Side-chain swaps in a nanobody directed at an Hpt domain

The site posed a problem of mixed chemistry: a binder had to cover hydrophobic side chains on the target's helices while accommodating nearby charges of both signs. The target was an Hpt domain-containing protein from Devosiaceae, and the binder was a nanobody of 112 residues. All structures and outcomes described here were computed, and none was tested by experiment.

Target sequence: MARSLEALFPAAYEAAARRRPIDLVHLAKQTLGDWALECEVMRMFDEVARTYFGRLEASTNSQELLVNLHALKGAASGVGAWGIVDMCKLAEHEVRQGDINPERIDDIAMTVEETRVFIAELLEDEPI

Starting nanobody: EVQLVESGGGLVQAGGSLRLSCVASGIIDDDDVLAWYRQPPGNERDWVATIDSEQSGYADSVKGRFTVSRDNAKNTLYLQMNSLEPEDTATYYCWDLLKRIWGQGTLVTVSS

Co-folded model of the target and the binder:
């Protein structure tokens, strides 16, 4: 029995509205509350997200899309950017079904940008 | 200017319980991420727990014994500490992650 995309990926269809772009409780657990390390991890993600999304945008076939979606998803998961993770999971499913929603890459772009803005604002006054 | 003030520390015997409070002079809402840290005598400040509007996370050393909670209506963060051990002896600080404000600390001493 095939399930609807909303039933399979409820968080992706609901999450974009009101969730903080980075799960700071998750990040605290990962870093044992070391704020300097949290900042470093977020700065690394900011660089990586730009690079991985650029590769995703440049993809020309299903295999490239899946590889680049997986890479972006992995980086996002490490920092607790669950909105990006959930969108990448939905996009991977659509690519495997041979029918990616034309707007899906734009949805990921918007979510990545929101996350990068949040990081920039949060870290505005932090020393490197 | 927001200030954080901890209270509820004191002397307690091992196995006992304490509840710490951290009262903010400003508004705490669903966007805030709040935490407890502790500094044992002569040591660095260690993370204890973090809470946001949806979830909480704990250091392994306190998991199952400590519970963090918040009451936004009272602008207060709580730490319920059960089954206290002598190694829980420390000054406990609250922290507002997004505002980057520390409280002044409250001393907890657990005697054996």
């Amino acid at each position: 029995m095939a399930r609807s995309l909303e039933a399979l990926f409820p968080a992706a269809y609901e999450a974009a509205a009101r969730r903080r772009p980075i799960d700071l409780v998750h990040l605290a657990k990962q870093t044992l509350g070391d704020w300097a390390l949290e900042c470093e991890v977020m700065r690394m993600f900011d660089e990586v997200a730009r690079t991985y999304f650029g590769r995703l945008e440049a993809s020309t076939n299903s295999q490239e899309l899946l590889v680049n979606l997986h890479a972006l998803k992995g980086a996002a998961s490490g920092v607790g950017a669950w909105g990006i993770v959930d969108m990448c999971k939905l996009a991977e499913h659509e690519v495997r079904q041979g029918d990616i929603n034309p707007e899906r890459i734009d949805d990921i772009a918007m979510t990545v940008e929101e996350t990068r803005v949040f990081i920039a604002e949060l870290l505005e006054d932090e020393p490197i | 200017e927001v200030q954080l003030v901890e209270s509820g520390g004191g002397l307690v015997q091992a196995g006992g319980s304490l509840r710490l409070s951290c009262v903010a002079s400003g508004i705490i809402d669903d966007d805030d991420v709040l935490a407890w840290y502790r500094q044992p005598p002569g040591n660095e400040r260690d993370w204890v727990a973090t809470i946001d509007s949806e979830q909480s996370g704990y250091a392994d050393s306190v998991k199952g014994r400590f519970t963090v909670s918040r009451d936004n209506a009272k602008n207060t963060l709580y730490l319920q500490m059960n089954s206290l051990e002598p190694e829980d002896t420390a000054t406990y600080y609250c922290w507002d992650l997004l505002k980057r404000i520390w409280g002044q600390g409250t001393l907890v001493t657990v005697s054996s």

Residues were numbered sequentially along each chain, without an antibody numbering scheme. In the starting model, the binder's CDR1 lay against target R20 and L24, CDR2 against target D23, V25 and A28, and CDR3 against target W35, L122 and E126. Binder framework residues Y37 and W47 covered part of the target stretch from A28 to G33. Every swap was made in the binder, and each round was compared with the baseline, meaning the best design up to that point.

Round 1 tested Q55G in CDR2, where the glutamine had hydrogen-bonded to target D23 and packed against V25. Our model suggested that the swap greatly hindered recognition of the target. Glycine only grazed V25 and had no side chain to offer D23. The lost contacts, perhaps together with a more flexible loop, probably accounted for the drop.

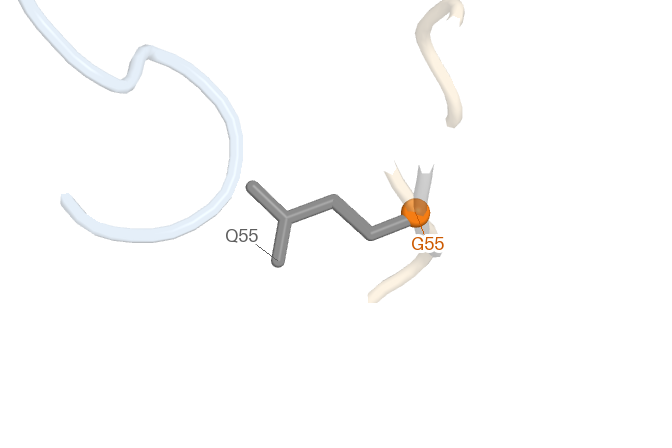
Q55G, with no target residue near enough to draw; close-ups show the old side chain in gray, the new one in orange and target residues in blue. Each close-up shows one of several predicted models, with close polar atoms joined by dashes; the text follows the consensus of the predictions, so the two can differ.

Round 2 considered D31E in CDR1, at an aspartate that made a backbone hydrogen bond with target R20. The swap tended to leave predicted binding alone, and it was not retained. Glutamate kept both that bond and the negative charge, so its extra methylene apparently mattered little.

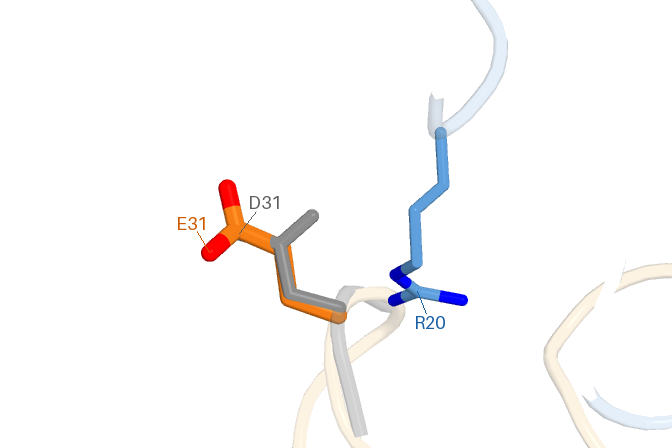
D31E beside target R20.

Round 3 made R100G in CDR3. The arginine had packed against target W35 and E126, formed a salt bridge with E126 and hydrogen-bonded to the backbone of L122. The model indicated that the swap severely weakened the interface, and it could not place the variant with confidence. A long cationic side chain can lie along an aromatic ring while its tip reaches an acid or a carbonyl, and losing both abilities probably removed an anchor.

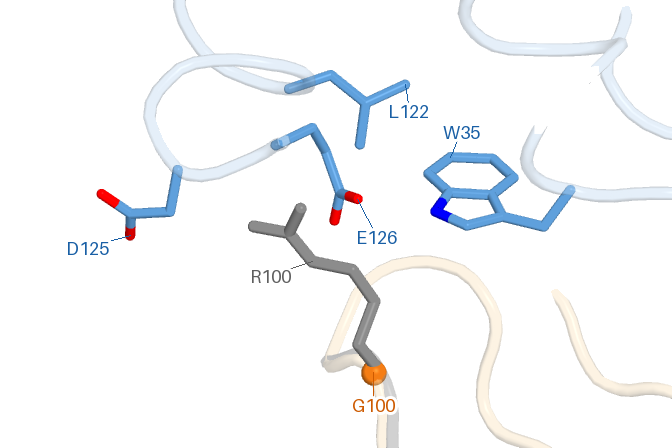
R100G shown on the baseline's pose, with target W35, L122, D125 and E126.

Round 4 considered D32Y, at a CDR1 residue in only marginal contact with target R20. Relative to the baseline, predicted affinity was raised, and the variant became the new baseline. Tyrosine was just as peripheral, but neighbouring binder D31 exchanged its backbone hydrogen bond with R20 for a salt bridge. The benefit may therefore have been indirect, with the loop settling so that D31 could pair with the arginine.

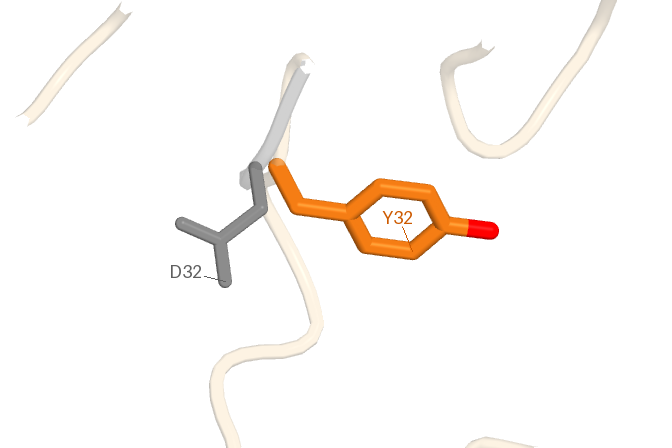
D32Y, with no target residue near enough to draw.

Round 5 applied Q55G to the design carrying Y32, in which the glutamine still bonded to target D23 and rested on V25. Predicted binding by the variant trailed that of the baseline, though by less than in round 1. Glycine again scarcely reached V25. New packing of binder D52 on target R20, and of binder R100 on target E126, may have offset part of the loss.

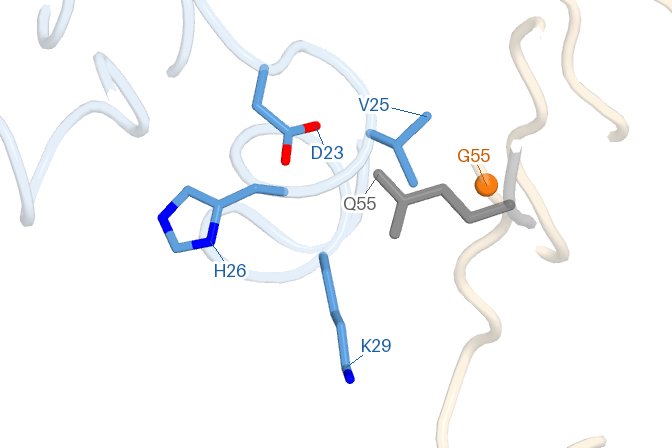
Q55G with target D23, V25, H26 and K29.

Round 6 introduced D31S, replacing the aspartate that now packed against target R20 and formed a salt bridge with it. What the swap did, in the model, was reduce binding sharply, leaving no reliable pose. Serine is short and neutral and cannot form an ion pair. Together with the earlier tolerance of glutamate, this suggested that negative charge was the useful property here.

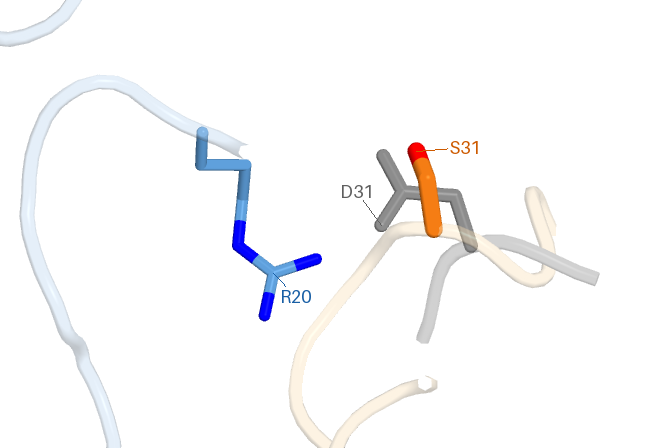
D31S beside target R20.

Round 7 tested L98D in CDR3, where the leucine had lightly brushed target R20, L24 and L122. Our model suggested that the swap strongly hindered recognition. The aspartate did form a salt bridge with R20, but binder D52 lost its own bridge to that arginine, and binder R100 came off target W35. Binder D31 regained its backbone bond with R20. The added acid seemed to compete for an arginine that was already engaged, while bringing charge close to the target's leucines.

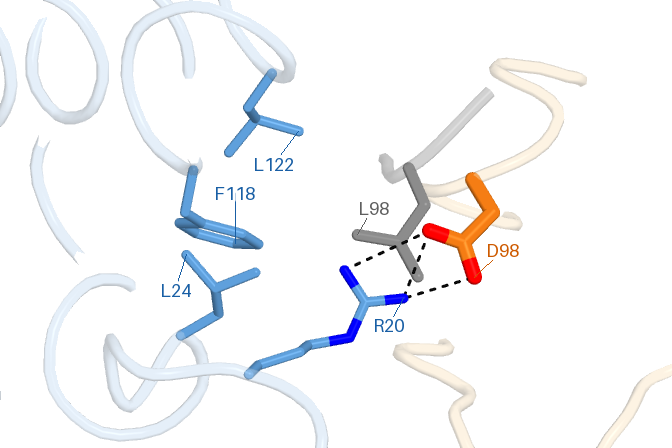
L98D with target R20, L24, F118 and L122.

Round 8 considered D52K in CDR2. The aspartate had paired with target R20 and packed on V25, although it also lay near the like charge of target D23. The swap tended to worsen predicted binding drastically, and no dependable pose emerged. Lysine might have suited D23, but it would have replaced attraction to R20 with repulsion, and the arginine was evidently the more important neighbour.

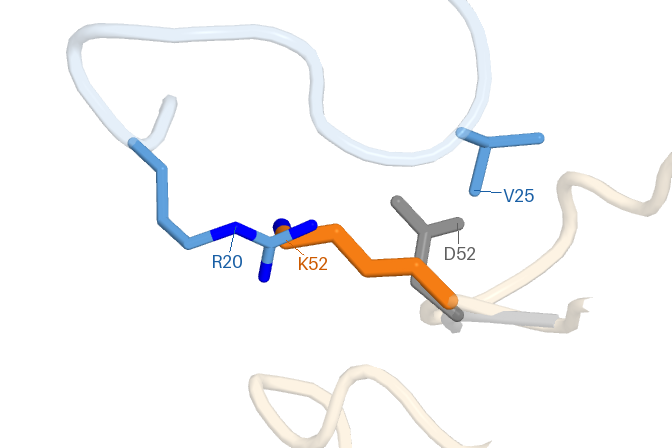
D52K shown on the baseline's pose, with target R20 and V25.

Round 9 combined D31N, S56Q, G57P and R100Y. Binder D31 had paired with target R20, S56 had skimmed V25, G57 had skimmed V25 and K29, and R100 had engaged W35 and the L122 backbone. The model indicated a much weaker interface, with the nanobody in a different pose. N31 and Q56 made no persistent contact, and P57 packed on target L32. Y100 lay against target V41, M44, F45, V48 and A75 and hydrogen-bonded to the V41 backbone. Removing the charges at binder positions 31 and 100 plausibly released the original pose, although no single swap could be blamed.

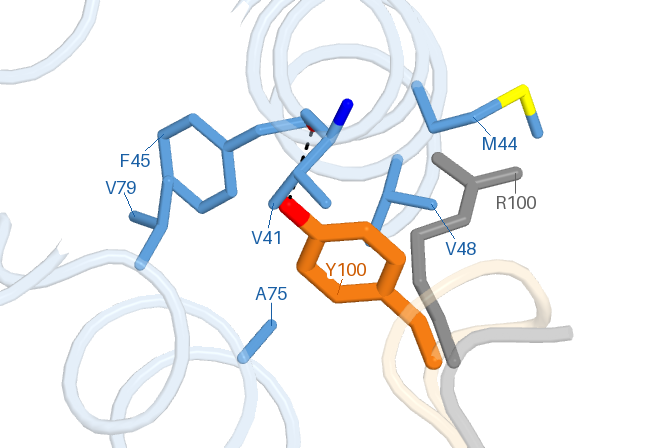
R100Y in the variant's pose, with target V41, M44, F45, V48, A75 and V79.

Round 10 considered L98P, again at the leucine bordering target R20, L24 and L122. Relative to the baseline, computed affinity was lowered. Proline kept the same faint contacts, yet binder D52 lost its salt bridge with R20 while binder D31 regained its backbone bond, as in round 7. Position 98 thus appeared to influence how the arginine was held, despite touching the target so lightly.

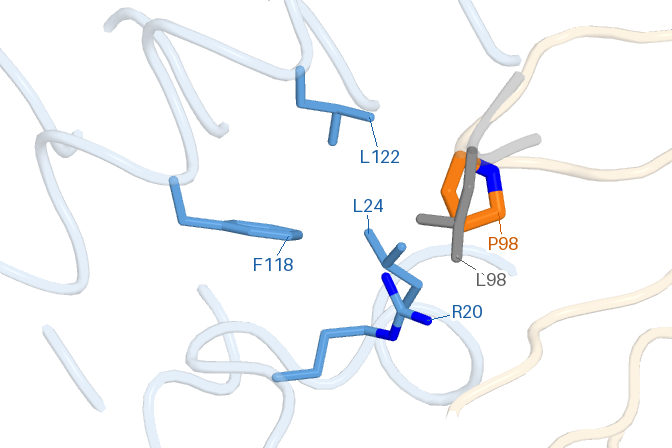
L98P with target R20, L24, F118 and L122.

Round 11 combined V33A in CDR1 with L97S, L98F and R100G in CDR3. Binder V33 had packed on target L24, and L97 on L24, W35 and L122. L98 had bordered R20, L24 and L122, while R100 had engaged W35 and the L122 backbone. Predicted binding by the variant fell far behind that of the baseline, and its placement was uncertain. R100G had been damaging alone and may have sufficed. Shortening V33 and L97 would also have uncovered hydrophobic surface, but that cost could not be separated.

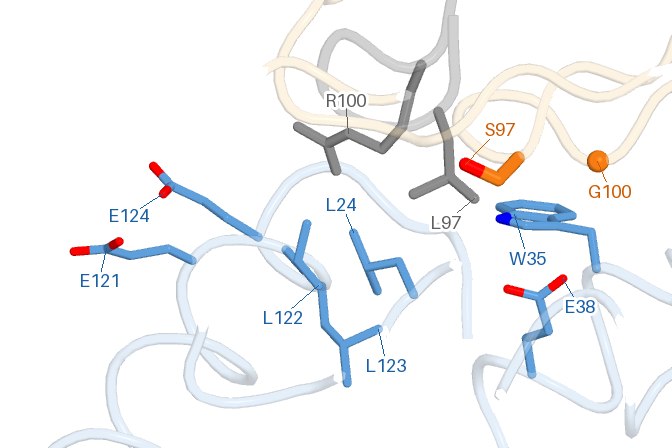
L97S and R100G with target L24, W35, E38, L122 and L123.

Round 12 introduced R100K, at the arginine that lay on target W35 and bonded to the L122 backbone. What the swap did, according to the model, was boost binding, and it joined Y32 in the baseline. Lysine preserved those interactions, added packing on L122 and E126, and restored the salt bridge with E126 seen in the starting design. Its slimmer, more flexible tip may have reached the carbonyl and the carboxylate together more easily.

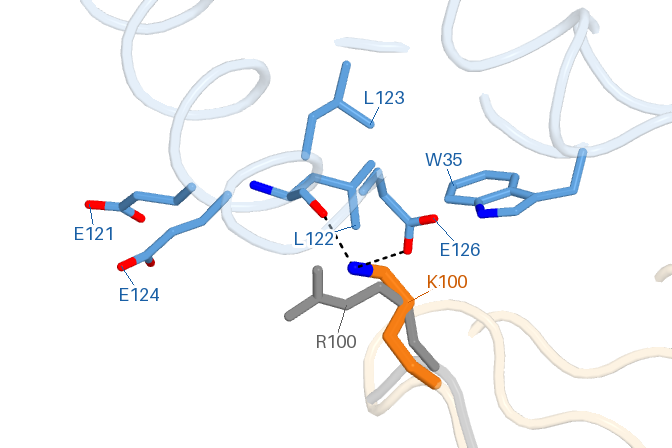
R100K with target W35, L122, L123 and E126.

Round 13 tested S56T in CDR2, where the serine had only a glancing contact with target V25. Our model suggested that the swap did not appreciably affect recognition, and serine was kept. Threonine brushed both V25 and K29, but its added methyl group probably buried too little surface to matter.

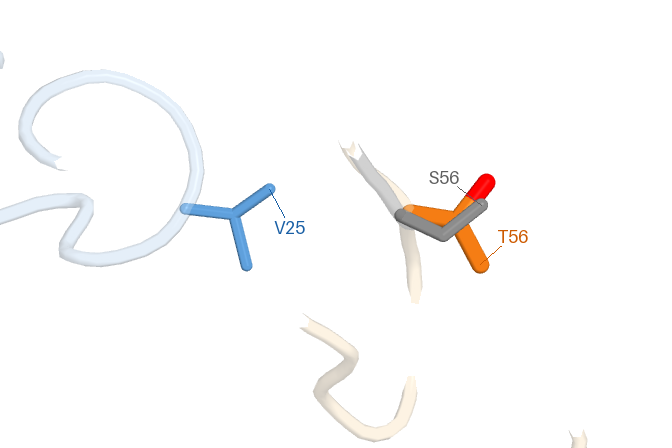
S56T beside target V25.

Round 14 considered I28L, D29S, Y32S and K100M together. In the binder's CDR1, I28 and D29 had made no lasting contact and Y32 had grazed target R20, whereas K100 had engaged target W35, L122 and E126. The combination tended to worsen predicted binding greatly and gave no trustworthy pose. Methionine resembles lysine in length but lacks the charged group that bonded to L122 and E126. That was a plausible cause, although the favourable Y32 was removed at the same time.

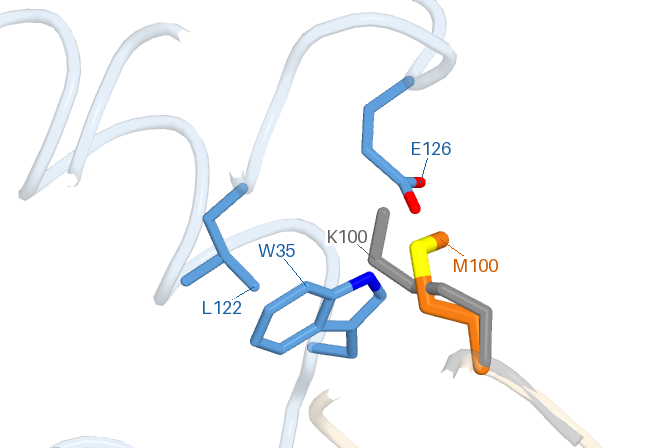
K100M shown on the baseline's pose, with target W35, L122 and E126.

Round 15 made Q55N, shortening the side chain that bonded to target D23 and packed on V25. The model indicated that the interface remained about as strong, and the baseline was unchanged. Asparagine stayed on V25 but lost the hydrogen bond. Elsewhere, binder W95 gained packing on target W35 as binder K100 lost it. The bond to D23 therefore looked dispensable, and the earlier glycine penalties more likely reflected lost packing or a looser loop.

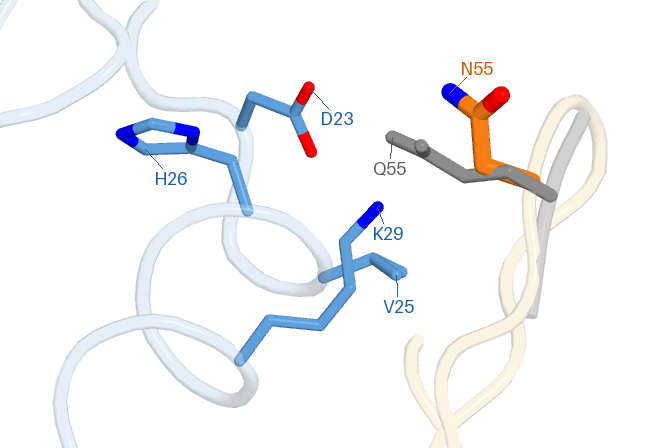
Q55N with target D23, V25, H26 and K29.

Round 16 considered D52Y, S56P, G57A and L98F. Binder D52 had paired with target R20 and packed on V25 near D23, S56 and G57 had lain at the fringe of V25, G57 had also skimmed K29, and L98 now packed on R20. Relative to the baseline, predicted affinity was lowered steeply, and the model found no convincing pose. Loss of the acid at position 52 was a likely contributor, in keeping with round 8, but proline or the bulkier phenylalanine could also have disturbed the loops.

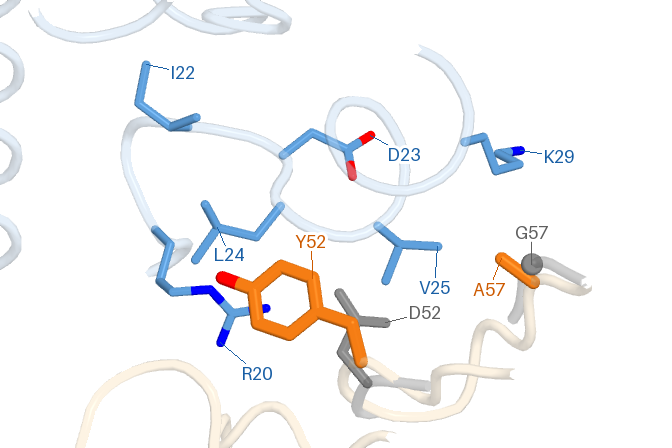
D52Y and G57A shown on the baseline's pose, with target R20, D23, L24, V25 and K29.

Round 17 combined I28L in CDR1 with E54F, Q55G and G57A in CDR2. Binder I28 and E54 had lacked stable contacts, Q55 had engaged target D23 and V25, and G57 had skimmed V25 and K29. Predicted binding by the variant surpassed that of the baseline, and all four swaps were carried forward. F54 packed on target R19 and A57 on K29, while L28 remained uninvolved and G55 hardly touched V25. Binder L97 lost its packing on target L122, and binder K100 its packing on W35. Nonpolar groups can lie favourably along arginine and lysine side chains, so the new contacts may have outweighed the cost that Q55G showed alone. No individual contribution was isolated.

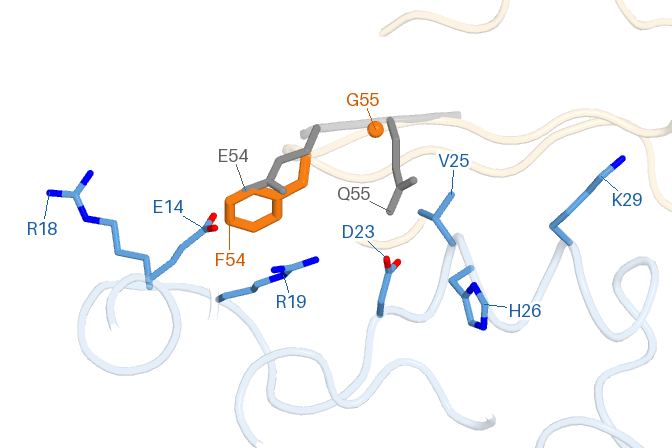
Q55G and E54F with target R18, R19, D23, V25 and K29.

This variant was the best design overall, carrying I28L, D32Y, E54F, Q55G, G57A and R100K. It was predicted to bind far better than the starting nanobody, and its interface was modelled with confidence.

Final nanobody: EVQLVESGGGLVQAGGSLRLSCVASGILDDDYVLAWYRQPPGNERDWVATIDSFGSAYADSVKGRFTVSRDNAKNTLYLQMNSLEPEDTATYYCWDLLKKIWGQGTLVTVSS

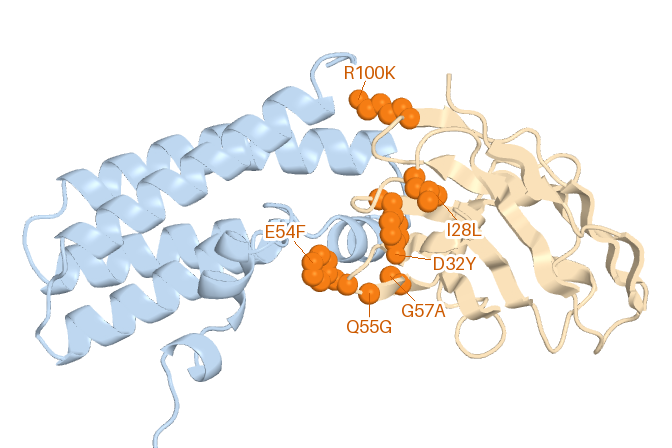
The final complex, with the target in pale blue, the binder in pale orange and the side chains that differ from the start as orange spheres.

Taken together, the predictions favoured acids at binder positions 31 and 52 to pair with target R20, and a long cation at position 100, preferably lysine, to reach target E126 and the L122 backbone. Tyrosine was preferred to aspartate at binder position 32, and leucine to aspartate or proline at position 98, both apparently for their influence around R20. Between the charged anchors, binder V33 covered target L24, T50 covered V25 and A28, L97 covered W35, and Y37 and W47 met the stretch from A28 to G33, although none of these was varied alone. Target K29 received a backbone hydrogen bond from binder Y58 and a salt bridge from D60, and nonpolar side chains at binder positions 54 and 57 were favoured as part of a combination. The predictions argued against removing or reversing the anchoring charges, adding a competing acid beside R20, or cutting position 55 back to glycine without compensating contacts nearby.